# Fitting a minibinder to a nucleotidyltransferase

How does a small protein grip a surface where greasy side chains lie among charges and amides? It must cover the hydrophobic groups without stranding polar ones away from water. That is the problem facing our 70-residue minibinder on a largely helical site of a nucleotidyltransferase from the PVC group.

Target sequence: MKYETYGEYDPRAVAQTHPAFLTVWSALGSYHDDLVLLGGLVPHYICKHPTGDAALPHPATLDVDFGVALGATAGQYGTLSSDLRAQGFRPSEKQRGRFEKACGGFTLYVDFLVEDGDSPRGTRMVDDVSASVMPGVVRALATARQIPIEGADLFGARQKMTARVCDAGAFLVLKLRAFLHRQQGKDVFDLLYTLLHYDGGTQAAVESFARESKAKNPAFADARTALEELFGDESGPAPIKAAHFVFGAPRTSDTDDIRLRRLQVQQDTQFAGRMLLQAIES

Starting binder: DKVKELRKERFEKIKELLKEIREEGVSDESIKKASKKYGISYGAVEFLAYGYFYTFKMEDEDEFIKFYSK

Backbone model:
């Protein structure tokens, strides 16, 4: 689930995201080659996280989103649903294709996303789960980074595995497309966070994005539209939503420092949009 | 007003930061040095330096200055 502001993210829930991912990734071991981590947890694994006085930790929810290959299977050894159920997940009563698990006062969600030809939306059965159709998942799978992960899972078991994680280019395309359709401040925050903190540096993140313009990524047209229509004005939707995510709505009690920092986030968001557009025009 | 004045001061600080990085060249060392000197995170300095020198290629300096002079 997404919140409207940074301050609404519970640090205790954020601290469980890595244990949660270890738990789910371990449970789905037969499918690792057919899965890629998408969504709000991605920056946790592809970015260098600043520490110290000015650090703003990356907020995440207990939502684990997977891109899944259309032909995913474990043969005779299980199914996506049976592997999740063996770990105490149950189908959601409120959202088809979602799996849920209660975890000590928090709910962990697992969702599946699939690209189905050029279809822009809908659902598709993959293995035995209902996946949401999302353009761009094939490129996320094809450009996935293999990232070593380790630590204690939610049951205290030590895990040491290799995750497949969406890389910067495919991630930025998907976040821009998501922002075009839902205009949530966290989508823009995740974009800006990744451009600032990508472990390969800003240049590598932008170049990764530019490669998507030439790779026939079906989500790219929407990403370009988002940049052109929503990022061009410092006071437009993307800069405003990013600033609202970081600082909340403007208040008359805001200090001059807060007002200055708010405008800086807006300006940086506009600048990020121009950088990404410029990189795809050469 | 006070915010407008503070914004102008920050813009001049960014201009000086970018001039110093241009003179030394864009590198991990120059970014760390500028980050420490100006109190701006490593990631933010890297982001500004990439935008200024790679995206705008210095030949758009006037547009870059206009963009930040509001």

Every structure and binding effect here is a model's plausible guess, computed rather than measured. Each mutant is made from the template, the best design so far, and compared with it. Mutations are always in the binder, and the residues they touch are the target's.

## 1. Phe47Ala

Phe47, on helix 3, nestles among the target's Leu195, Leu196, Asp268, Phe271, Ala272 and Met275. Does Phe47Ala make a better binder?

No, it is predicted to be far poorer, and it cannot be placed reliably on the target. A methyl group probably leaves this largely hydrophobic pocket unfilled.

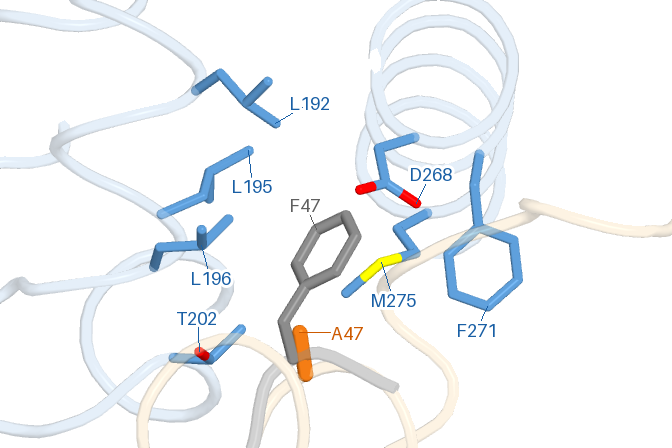
Phe47Ala overlaid on the template's pose, with the old side chain gray, the new one orange, and target residues including Leu196, Phe271 and Met275 blue. Here and below, any dashes link polar atoms that lie close in one sampled model; a bond that most other predictions lack is treated as absent in the text.

## 2. Lys2Asn, Arg7Leu, Arg10Asn

On helix 1, Lys2 touches Asp256, Arg7 forms a salt bridge with Glu234 while resting on Leu260 and Leu263, and Arg10 hydrogen-bonds to Gln264. Is replacing all three worth pursuing?

No, modelled binding is far worse, with no trustworthy pose. Losing three positive charges near target carboxylates may hurt, but we cannot blame any single mutation.

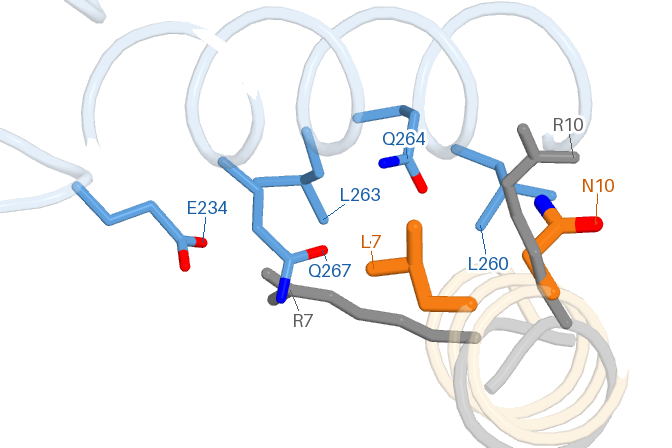
Arg7Leu and Arg10Asn overlaid on the template's pose, near target Glu234, Leu260 and Gln264.

## 3. Val3Lys, Phe56Met, Tyr68His

Val3 on helix 1 meets Asp256 and Arg259, Phe56 on helix 3 meets Phe271 and Arg274, and Tyr68 on helix 4 meets Gln267 and Phe271. How do these mutations affect binding?

Very negatively, in the prediction, and the pose becomes uncertain. The target's Arg259 might repel Lys3, though that mutation is not isolated.

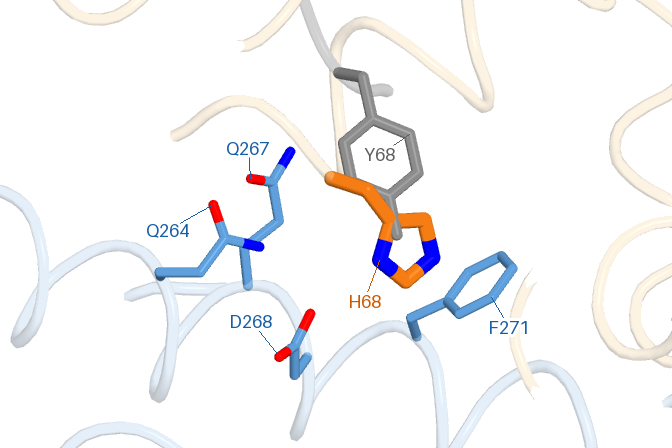
Tyr68His overlaid on the template's pose, near target Gln267 and Phe271.

## 4. Val3Glu, Tyr50Thr, Tyr68Thr

Val3 and Tyr68 change again, now with helix 3's Tyr50, which lies against Thr202, Gln203, Val206 and Met275. Does this confer better recognition?

No, predicted recognition worsens greatly, leaving no dependable pose. Two rings are lost and Glu3 may sit too close to the target's Asp256; either could matter.

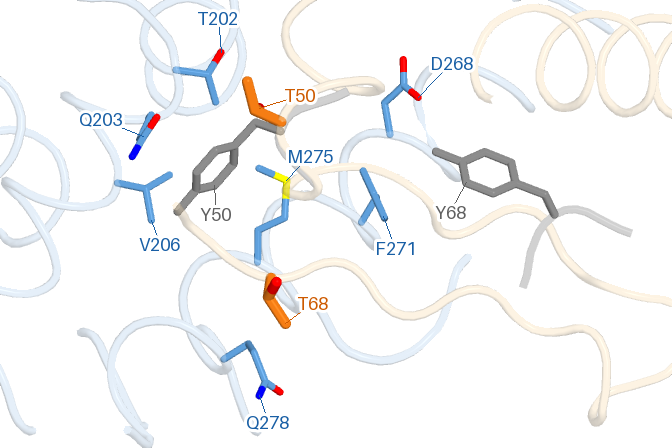
Tyr50Thr and Tyr68Thr overlaid on the template's pose, near target Val206, Phe271 and Met275.

## 5. Phe56Asn, Phe67Ser, Tyr68Arg

Like Phe56, helix 4's Phe67 contacts Phe271 and Arg274, while Tyr68 adds another ring against Phe271. Is this mutant worse than the template?

Yes, it is computed to bind far worse, and its placement is unclear. Swapping all three rings for polar groups probably dismantles the cover over the target's Phe271.

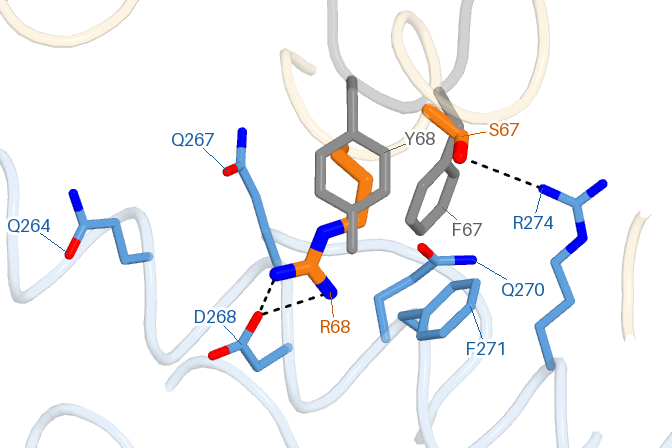
Phe67Ser and Tyr68Arg with target Gln267, Phe271 and Arg274.

## 6. Glu46Thr, Thr55Asn, Phe64Tyr

On helix 3, Glu46 pairs with the target's Lys48 and touches Gly201, and Thr55 meets Met275 and Gln278. Helix 4's Phe64 leans on Phe271. Is this mutant the better binder?

No, it is predicted to be poorer. Thr46 meets Leu196 and Thr202, Asn55 hydrogen-bonds to Gln203, and Tyr64 only grazes Gln278. The binder shifts and its Val3 loses contact, so the new interactions apparently fail to repay the old.

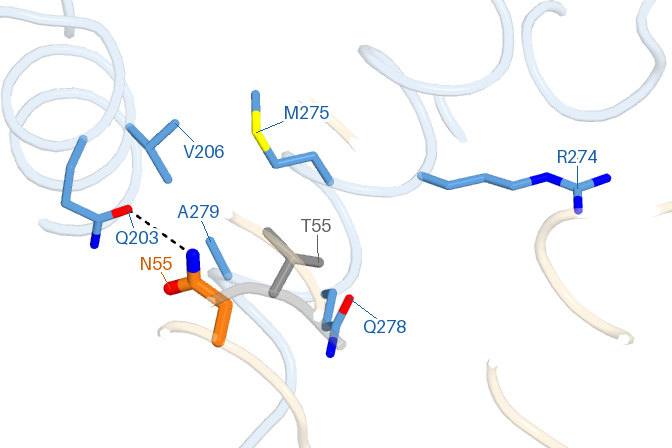
Thr55Asn with target Gln203, Met275 and Ala279.

## 7. Phe47Ile

Return to Phe47, in its pocket between Leu195, Leu196, Phe271 and Met275. Is Phe47Ile worth pursuing?

No, it is expected to bind far worse. Ile47 retains only Leu196, Phe271 and Met275, and the binder's Glu46 loses its salt bridge. Hydrophobicity alone seems insufficient: a shorter, branched chain cannot reach as a flat ring does.

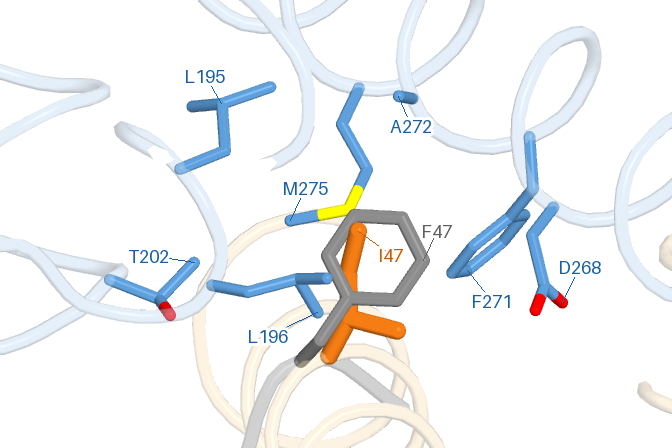
Phe47Ile among target Leu195, Leu196, Phe271 and Met275.

## 8. Ala44Lys

Ala44, on helix 3, just brushes Leu196. How is binding affected by Ala44Lys?

Positively, the model predicts, and this becomes the template. Lys44 forms a salt bridge with Asp268, although the binder's Arg10 loses its hydrogen bond to Gln264. Giving a partner to a carboxylate at the pocket's edge probably makes it less costly to cover.

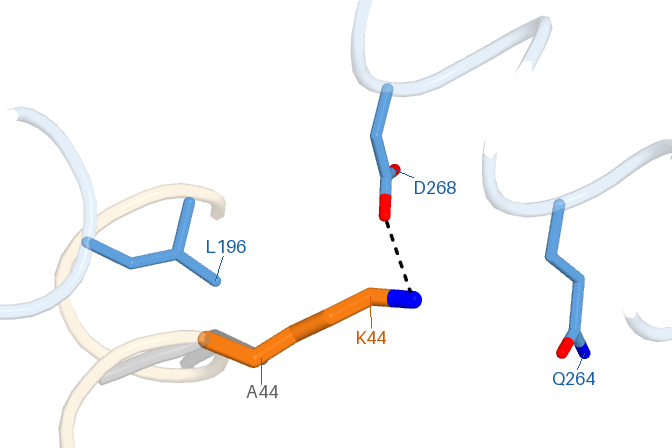
Ala44Lys with target Leu196, Gln264 and Asp268.

## 9. Leu6Phe, Arg7Met, Phe67Ile

Helix 1's Leu6 rests on Leu260, Arg7 pairs with Glu234, and Phe67 meets Phe271 and Arg274. Do these mutations improve recognition?

No, predicted recognition is about the same, so the template stays. Phe6 keeps Leu260, Met7 touches Leu260, Leu263 and Gln267, and Ile67 adds contact with Gln270 and a backbone hydrogen bond to Gln267. These gains may offset the lost salt bridge.

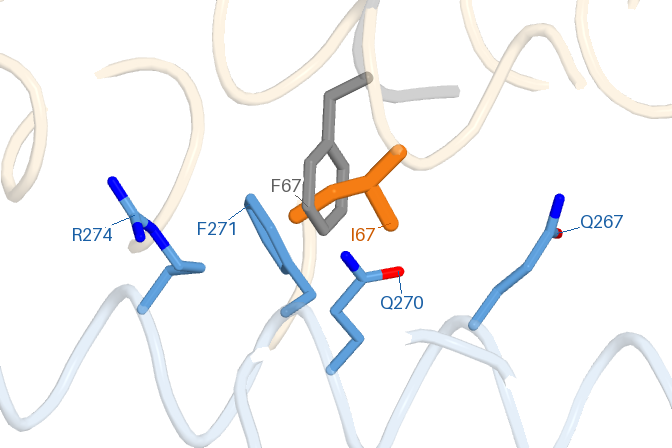
Phe67Ile with target Gln267, Gln270, Phe271 and Arg274.

## 10. Tyr68Ser

Tyr68, lying against Gln267 and Phe271, now changes alone. Is Tyr68Ser worse at binding?

No, it is modelled as roughly equivalent, and we keep the template. Ser68 hardly reaches Gln267, but the binder's Tyr52 now meets Phe271, perhaps compensating. Here, at least, this ring seems dispensable.

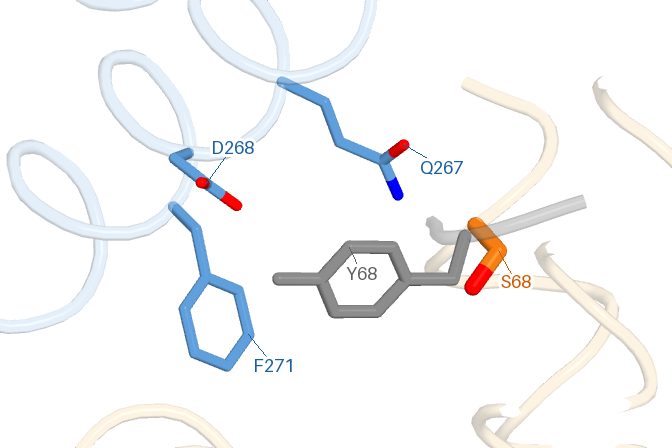
Tyr68Ser with target Gln267, Asp268 and Phe271.

## 11. Arg10Tyr

In this template, Arg10 lies against Gln264 and hydrogen-bonds to Gln267. Does Arg10Tyr make a better binder?

Yes, a far better one by prediction, and we carry it forward. Tyr10 simply rests on Gln264, while the binder's Leu6 gains contact with Asp256 and its Phe64 with Phe271. A rigid ring may seat the helices better, but the contacts alone do not explain so large a gain.

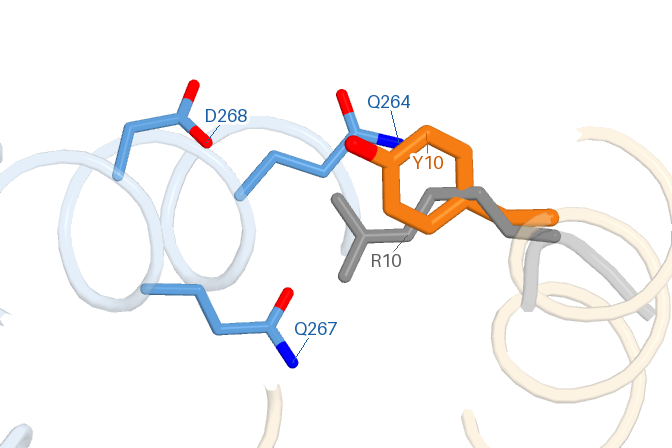
Arg10Tyr with target Gln264, Gln267 and Asp268.

## 12. Phe11Leu, Tyr54Gln, Phe67Leu

Helix 1's Phe11 touches Gln267, and helix 3's Tyr54 has no consistent partner. Phe67 meets Phe271 and Arg274, with a backbone hydrogen bond to the latter. Is this mutant worth pursuing?

Yes, it is predicted to bind better and becomes the template. Leu11 and Gln54 only skim the target. Leu67 keeps both neighbours, its backbone bond moving to Gln270, and the binder's Tyr68 and Ser69 gain hydrogen bonds to Gln270 and Gln267 respectively. Helix 4 may settle more snugly, though no single mutation can take the credit.

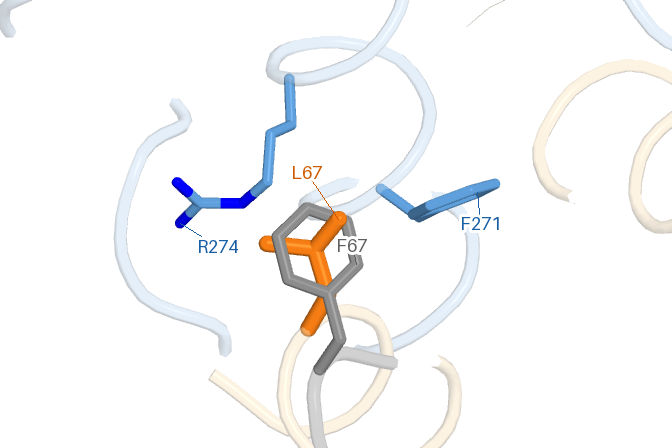
Phe67Leu with target Phe271 and Arg274.

## 13. Tyr50Thr, Phe56Met, Leu67Gln

Tyr50 covers Thr202, Gln203, Val206 and Met275; Phe56 now spans Phe271, Arg274, Met275 and Gln278; Leu67 meets Phe271 and Arg274. How does changing them affect binding?

Hardly at all, as computed, so the template stands. Thr50 loses only Val206, Met56 keeps the same partners, and Gln67 trades Phe271 for a hydrogen bond to Arg274. Enough packing probably survives. Tyr50Thr and Phe56Met thus need not have caused the earlier losses, although the template has since changed.

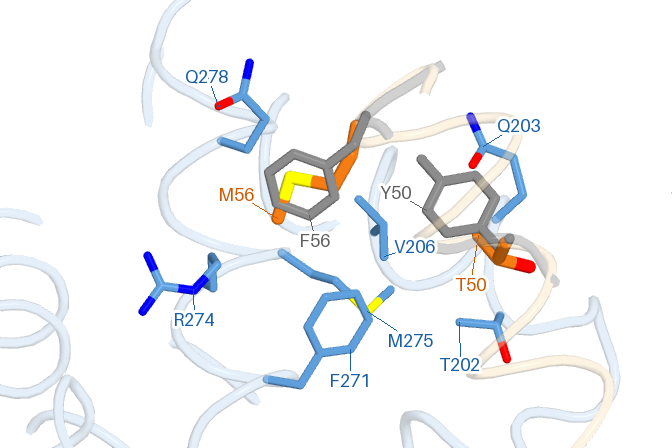
Tyr50Thr and Phe56Met with target Val206, Phe271 and Met275.

## 14. Arg7Lys

Arg7 pairs with Glu234 and now touches Gln267. Does Arg7Lys improve recognition?

No, predicted recognition is essentially unaffected, and the template is retained. Lys7 keeps the salt bridge but not Gln267, and the binder's Lys70 lets go of Glu234 and Arg274. Either cation appears to serve.

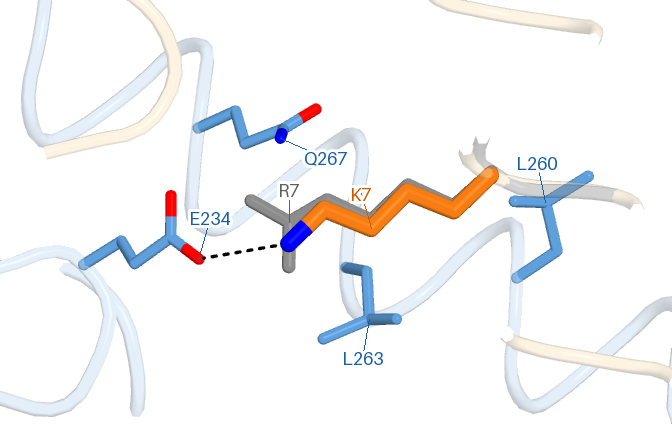
Arg7Lys with target Glu234 and Gln267.

## What does this target want?

The best design, predicted to bind far better than the start, is mutant 12, carrying Arg10Tyr, Phe11Leu, Ala44Lys, Tyr54Gln and Phe67Leu.

Final binder: DKVKELRKEYLEKIKELLKEIREEGVSDESIKKASKKYGISYGKVEFLAYGYFQTFKMEDEDEFIKLYSK

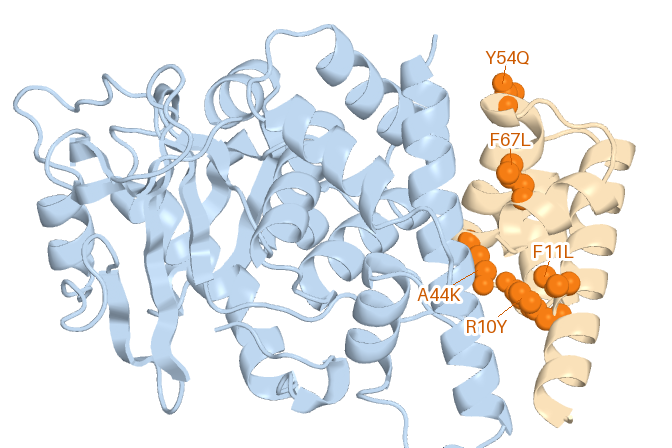
The final complex, with the target pale blue, the binder pale orange and the changed side chains as orange spheres.

The predictions favor phenylalanine at binder position 47 to fill the hydrophobic pocket, lysine at 44 to pair with the target's Asp268, and tyrosine at 10 against its Gln264. They also favor largely nonpolar cover for the target's Phe271, supplied here by binder positions 56, 64 and 67. Positions 7, 50, 56, 67 and 68 allow some latitude in the combinations tried.

They disfavor shrinking the binder's Phe47, stripping the rings at 56, 67 and 68 together, and neutralizing positions 2, 7 and 10 at once. A charge at position 3 is suspect too, though it appears only alongside other mutations.